Side-chain replacements in a nanobody against sarcosine oxidase subunit gamma

The target is sarcosine oxidase subunit gamma from Terasakiella pusilla: MYNEYALSPLTSASFIQTDQLCVKEWELASFIQIDCWSGCEDQVIALLTQHQDKRFLVLHTAPDRLVVVSTNHDLFEELSALITQDVGMLTQLSQARTAFHLSGHQAQTILQKGVAIDFAEPVFPIHSCKQTSISDIGVTLHRLDENTFICYVFRSFAPSFHHWLTRAI

The starting nanobody, numbered sequentially along its chain, is: QLQLVESGGGLVQAGGSLRLSCTASGSVLSTGWFRQGPGKEREFVAYIYWSFDRPYYADSVKGRFTISRDNAKNTLYLQMNSLKSEDTAVYYCAANTWSSHEFPRVWGKGTRVTVSS

In silico complex, binder last:
Amino acid sequence: MYNEYALSPLTSASFIQTDQLCVKEWELASFIQIDCWSGCEDQVIALLTQHQDKRFLVLHTAPDRLVVVSTNHDLFEELSALITQDVGMLTQLSQARTAFHLSGHQAQTILQKGVAIDFAEPVFPIHSCKQTSISDIGVTLHRLDENTFICYVFRSFAPSFHHWLTRAI
Amino acid sequence: QLQLVESGGGLVQAGGSLRLSCTASGSVLSTGWFRQGPGKEREFVAYIYWSFDRPYYADSVKGRFTISRDNAKNTLYLQMNSLKSEDTAVYYCAANTWSSHEFPRVWGKGTRVTVSS
């Protein structure tokens, strides 16, 4: 079992590797919130869908609220030109957020120690997102597949979240 | 490598129906259908983002096309009703997935739909 993390001076990334769990802190080039005006969500989603071959993820985090995520592409200027003030408002959050990617068949078990979410498929389906907290740290929790999750947290809480993870293992 | 395999294309008379299928070889974050008609750019048809509470449709197909999926078979469907000659196109299955540190979009090879008048 390997329970050590590595930090990169260029990325400040954290890393945990065991036989049953891999945790990586991902730097985000884009974490962009889009607040859609009333009646405009369909138009915004259509614009994003037509252009999504630029390797980004679109999350629906609340009614009329979307988040665009990319690890490698700074999309704020491009999306601001695509999605004008007529349909919504963009907020650049990329510097305020970081992500923890958890994979392996202990990933759910570890998260269950800190979250009050039923992980049963009807309640938390694969590919869905939940807003929750772990140890008073706000978390946007995205389930990529049965054993793979991304946890988006405020960057200022990233050391505390990493510390919680190391204790939960 | 994620692979997407479409099927169900063919020749159909205007007003008819056709069902397209797309089977994914692995997990995807979002998936849907695009089409490219003769001399036209590829356009969005219908799409599902799994963190969303409903599918999305292009205006040109709303009320006529229905996207759905079967999670057990990892298969996406496009039910196309009330077909028109302007629906003639190569239909592509597309999906966003993750690979290492990215969220790439992957495309199927397409299936041809021809609507005769």

All structures and binding effects described here are predicted by computation, not measured.

The first step makes the binder replacement Trp50→Phe, and predicted affinity rises. Both side chains rest against target His127, so the larger indole appears unnecessary. Elsewhere, binder Phe34 gains contact with target Gln50, and binder Lys62 forms a salt bridge with target Asp42, so the benefit may be indirect. This variant becomes the parent, the design on which replacements are made and judged.

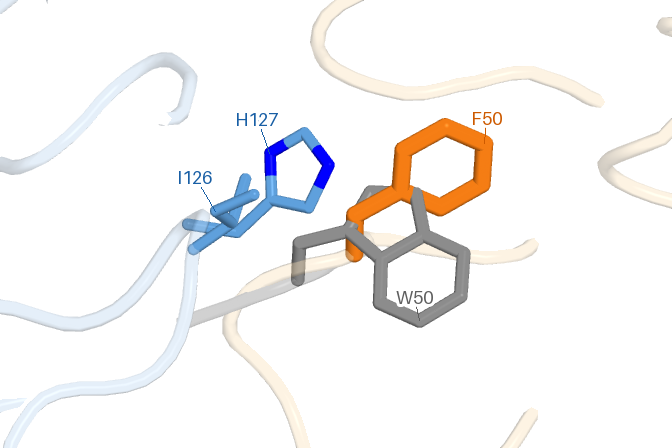
Trp50→Phe is shown beside target Ile126 and His127, with the old side chain gray, the new one orange and target residues blue. Each close-up shows one of several predicted models, with close polar atoms joined by dashes; the description keeps to bonds found in a majority of the models.

The next step, Ser99→Lys + His101→Gln, is computed to be strongly unfavorable. Binder position 99 makes no lasting contact with the target as either serine or lysine. Binder His101 lies against target Trp26, whereas glutamine only grazes Trp26 and Thr71. Losing a contact between rings could explain the result, although the lysine may share the blame. The parent stays, as it does whenever a step brings no gain.

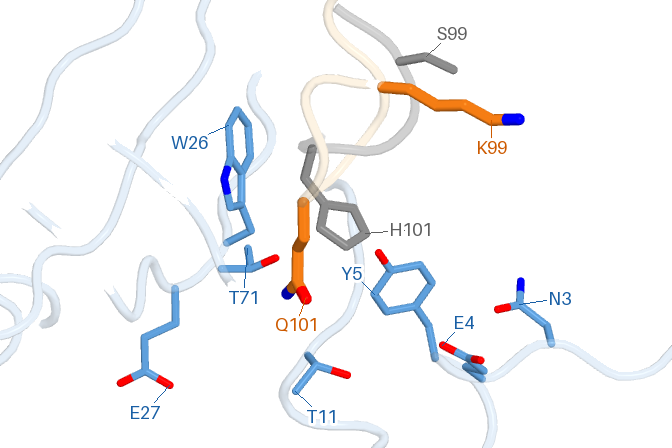
Ser99→Lys + His101→Gln is shown with target Tyr5, Trp26 and Thr71.

With Trp98→Val + Ser100→Thr, the nanobody is far less likely to bind, by the model. Binder Trp98 packs against Trp26, His101 and Ile150 of the target, while binder Ser100 has no consistent partner. Valine is probably too short to cover the same surface, but the variant cannot be placed reliably, and neither replacement is tested alone.

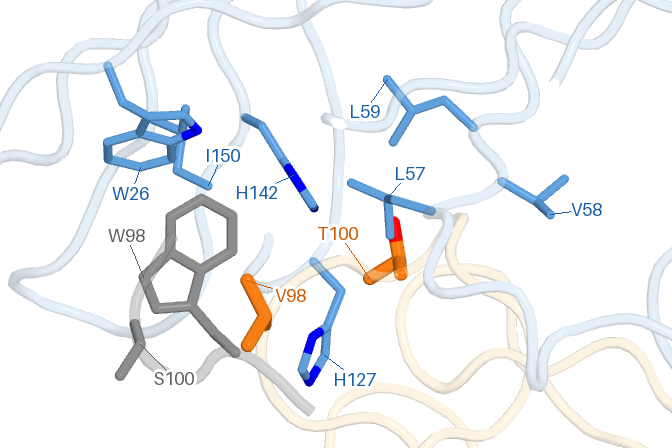
Trp98→Val + Ser100→Thr is overlaid on the parent's pose near target Trp26, Leu57 and Ile150.

Glu102→Trp + Arg105→Gln is predicted to diminish binding greatly. In the parent, binder Glu102 forms a salt bridge with target Arg55. Binder Arg105 hydrogen-bonds to target Gln52 and the backbone of Thr49, and lies along Gln52 and Asp53. Tryptophan cannot supply the charge that pairs with Arg55, which is one plausible cost, though the variant's own contacts are too uncertain to read.

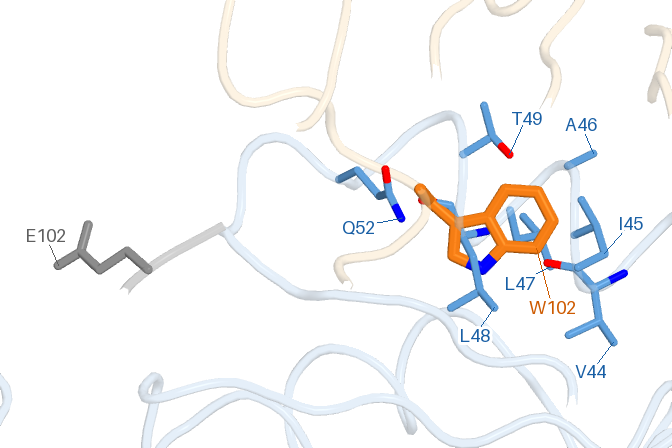
Glu102→Trp is overlaid on the parent's pose, with target Ile45, Thr49 and Gln52 drawn.

The following step is His101→Pro, and predicted affinity falls sharply. The model finds no dependable arrangement for this complex. Proline removes the imidazole that meets target Trp26, and it also restricts the backbone. Either lost packing or an altered binder loop could be responsible.

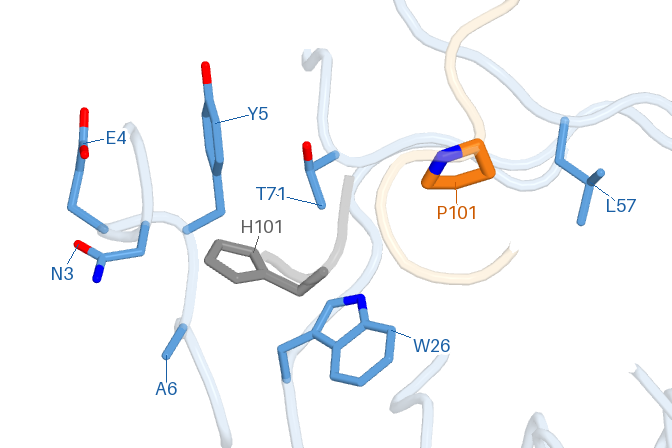
His101→Pro is superimposed on the parent's pose near target Trp26, Leu57 and Thr71.

Trp98→Leu + His101→Pro is computed to be highly unfavorable. Both original side chains touch target Trp26, and the variant has no trustworthy binding geometry. Because the proline is already very costly alone, this step says little about leucine at position 98.

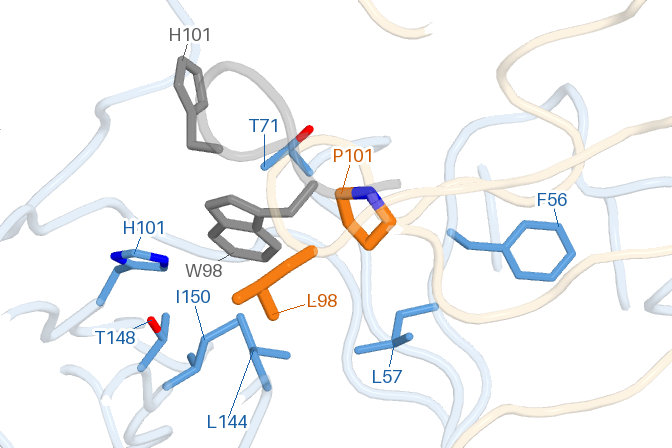
Trp98→Leu + His101→Pro is overlaid on the parent's pose near target Thr71, Leu144 and Ile150.

After Phe52→Arg + Tyr56→Arg, the design is much less likely to bind, by the model. Binder Phe52 sits on a largely hydrophobic patch of target Ile45, Val58, Leu59, His60 and Leu66, and binder Tyr56 covers target Asp42 and Ile45. The variant's placement is unresolved. Charged groups are expensive to bury, so arginines probably suit this surface poorly.

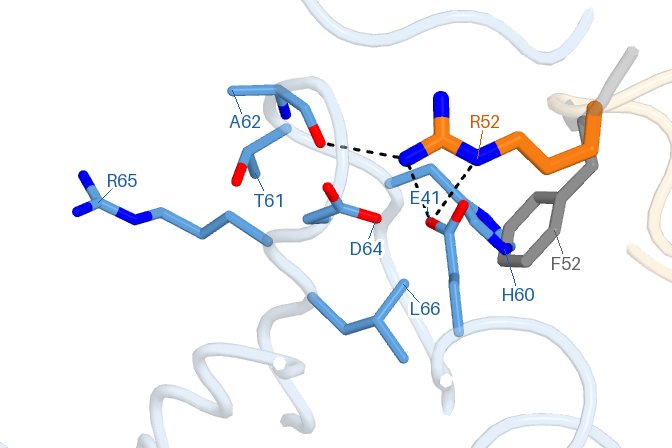
Phe52→Arg is shown with target Glu41, His60 and Leu66.

Arg105→Leu leaves predicted affinity about the same. Leucine gives up arginine's hydrogen bonds but still lies against target Gln52 and Asp53. Other contacts are traded: binder Phe103 gains target Trp26 and Leu28, for example, while binder Lys62 loses its salt bridge. The hydrogen bonds at position 105 thus seem dispensable, or their loss can be offset. The parent keeps Arg105.

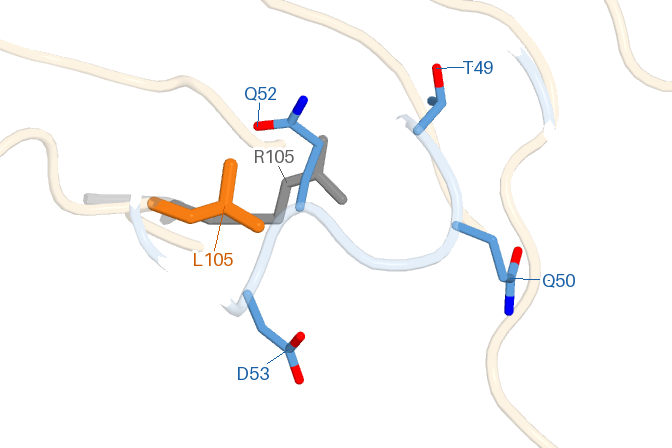
Arg105→Leu is shown beside target Thr49, Gln50, Gln52 and Asp53.

With Tyr49→His + Arg105→Lys, predicted affinity falls steeply. Binder Tyr49 hydrogen-bonds to target Thr49 and packs against Gln52 and Val58, and the shorter histidine may be unable to do both jobs. No reliable structure is available to check this. The tolerance of leucine at 105 points suspicion toward binder position 49, but does not clear the lysine.

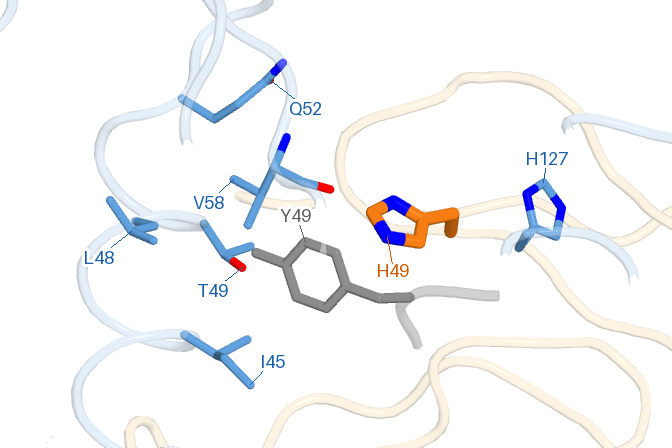
Tyr49→His is shown near target Thr49, Gln52 and Val58.

The pair Tyr47→Thr + Glu102→Leu is predicted to diminish binding severely. The new threonine still touches target Thr49, but leucine cannot form the salt bridge and only brushes target Arg55 and Thr71. Binder Phe52 also loses target Val58 and Leu59, and binder His101 loses target Trp26. The cost may combine a missing charge pair with looser packing.

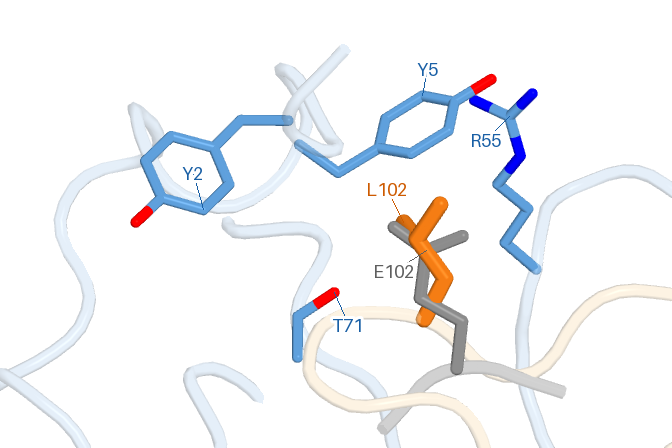
Glu102→Leu is shown with target Tyr2, Tyr5, Arg55 and Thr71.

Tyr47→Leu is computed to be very unfavorable. Leucine touches target Thr49 just as tyrosine does, so the local contact does not explain the outcome. Nearby, however, binder Tyr49 loses its hydrogen bond to target Thr49, while binder Phe34 and Phe52 part from target Gln50 and Ile45, respectively. Tyr47 may matter by holding its neighbors in position.

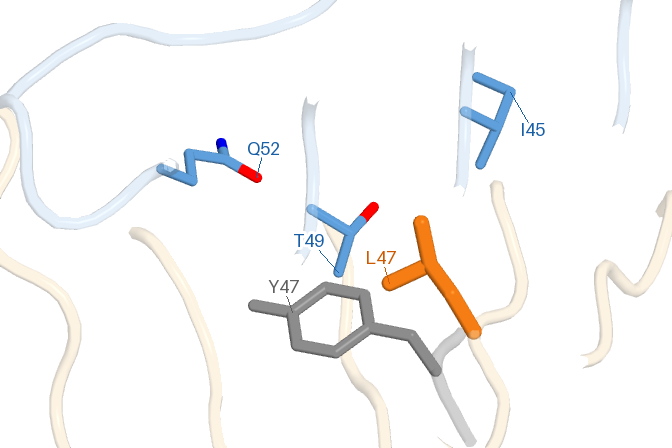
Tyr47→Leu is shown beside target Ile45, Thr49 and Gln52.

The replacement Phe52→Thr makes binding far less likely, by the model. Of the target patch that phenylalanine covers, threonine reaches only His60. Binder Ser51 gains hydrogen bonds to the target backbone at Val58 and His60, but these evidently do not compensate. This step isolates binder position 52 and suggests that the patch calls for a large nonpolar side chain.

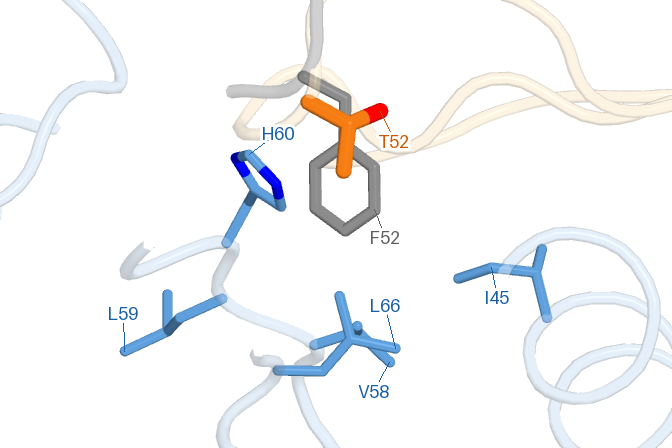
Phe52→Thr is shown with target Ile45, Val58, Leu59, His60 and Leu66.

For Tyr47→Asn + Glu102→Asp, predicted affinity falls. Asparagine keeps contact with target Thr49, and aspartate retains the salt bridge to target Arg55 while also packing against it. Binder Trp98 gains target Leu144, but binder His101 loses target Trp26, and a backbone hydrogen bond between binder Arg42 and target Gln50 disappears. Given the result for Tyr47→Leu, removing the tyrosine is the likelier cause.

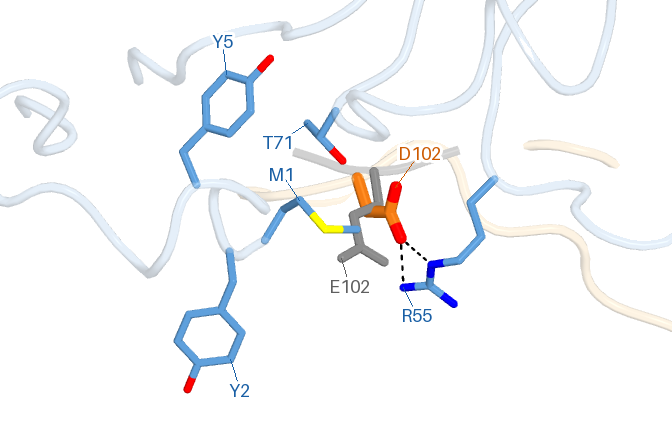
Glu102→Asp is shown with target Tyr5, Arg55 and Thr71.

Tyr49→Glu + Pro104→Glu is computed to be strongly unfavorable. Binder Pro104 only skims target Arg55, but it may help shape its loop. Glutamate at binder position 49 would put a charge where a ring meets nonpolar target Val58. Both explanations are tentative, since the model cannot settle on a complex.

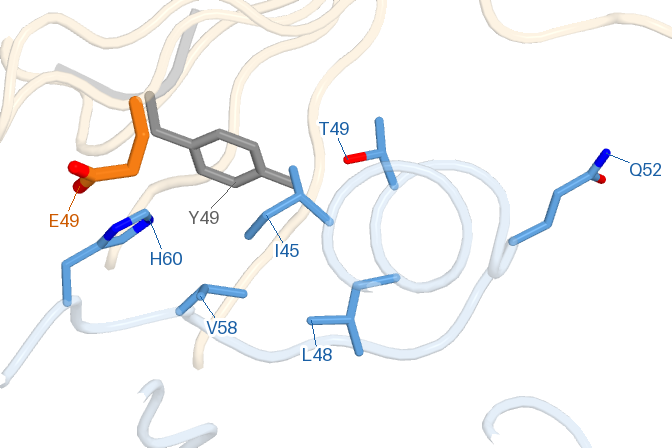
Tyr49→Glu is shown near target Thr49, Gln52 and Val58.

Phe50→Leu + Glu102→Asp is predicted to boost binding. Leucine maintains the contact with target His127, so an aromatic ring seems optional there. Aspartate again pairs with and packs against target Arg55, and binder Trp98 again gains target Leu144. Neither replacement can be credited alone, but the result supports the idea that binder Asn47 is the liability in the earlier pairing. Both replacements pass into the new parent.

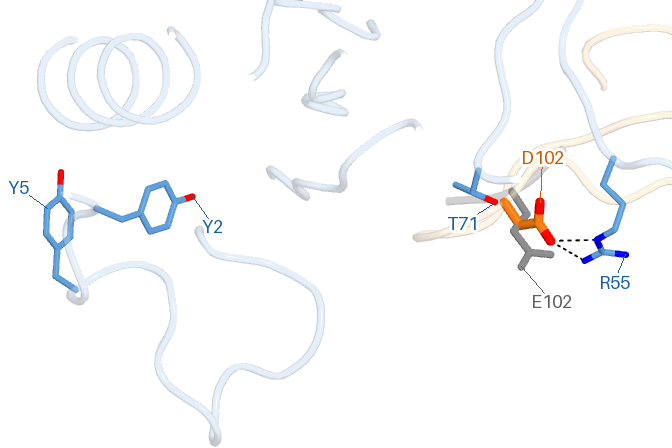
Glu102→Asp is shown beside target Tyr2, Tyr5, Arg55 and Thr71.

With Tyr49→Thr, predicted affinity falls sharply. Threonine still touches target Val58 but loses the hydrogen bonds that tyrosine makes to target Thr49 and Gln52 in this parent. The nanobody shifts, gaining some contacts elsewhere while its Leu50 and Ser51 leave target His127. Tyrosine's ring and far-reaching hydroxyl seem to anchor the pose, which also fits the histidine and glutamate results.

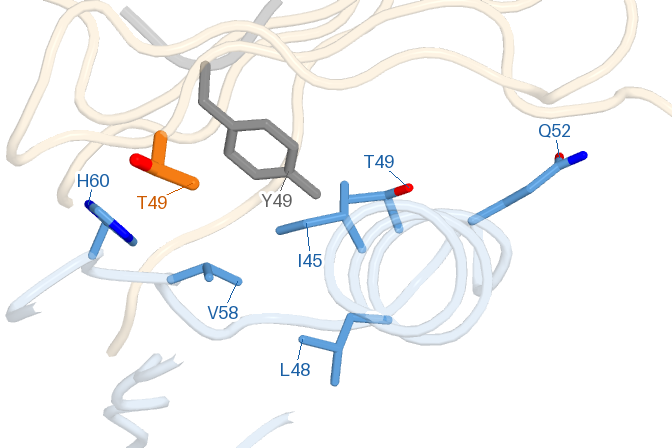
Tyr49→Thr is shown near target Thr49, Gln52 and Val58.

The best design overall carries Trp50→Leu + Glu102→Asp relative to the start. It is more likely to bind than the starting nanobody, by the model, and its interface is predicted with moderate confidence. Its sequence is: QLQLVESGGGLVQAGGSLRLSCTASGSVLSTGWFRQGPGKEREFVAYIYLSFDRPYYADSVKGRFTISRDNAKNTLYLQMNSLKSEDTAVYYCAANTWSSHDFPRVWGKGTRVTVSS

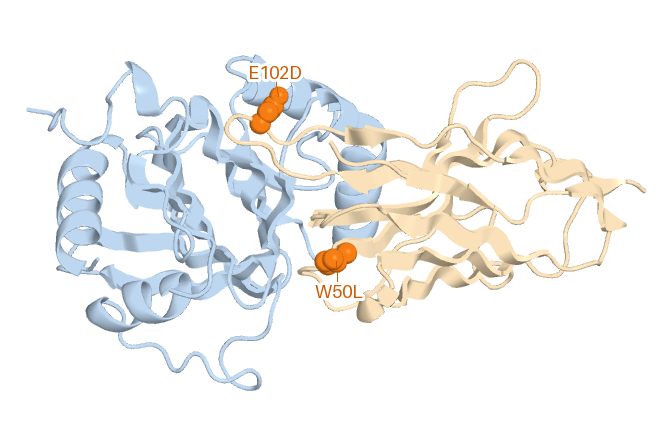
The whole complex has the target in pale blue and the binder in pale orange, with the side chains from Trp50→Leu + Glu102→Asp as orange spheres.

Against this target, the predictions favor a binder with an aromatic core to its interface: Phe52 on the hydrophobic patch around target Ile45 and Val58, Tyr49 hydrogen-bonding to target Thr49 and Gln52, and Tyr47 beside target Thr49. They also favor designs with phenylalanine or leucine over tryptophan at binder position 50, facing target His127. Paired replacements suggest keeping an acidic residue at 102, opposite target Arg55, and more tentatively binder Trp98 and Tyr56. Position 105 accepts arginine or leucine. The changes to avoid, by the model, are smaller or charged side chains in the aromatic core, proline at binder position 101, and probably loss of the negative charge at 102.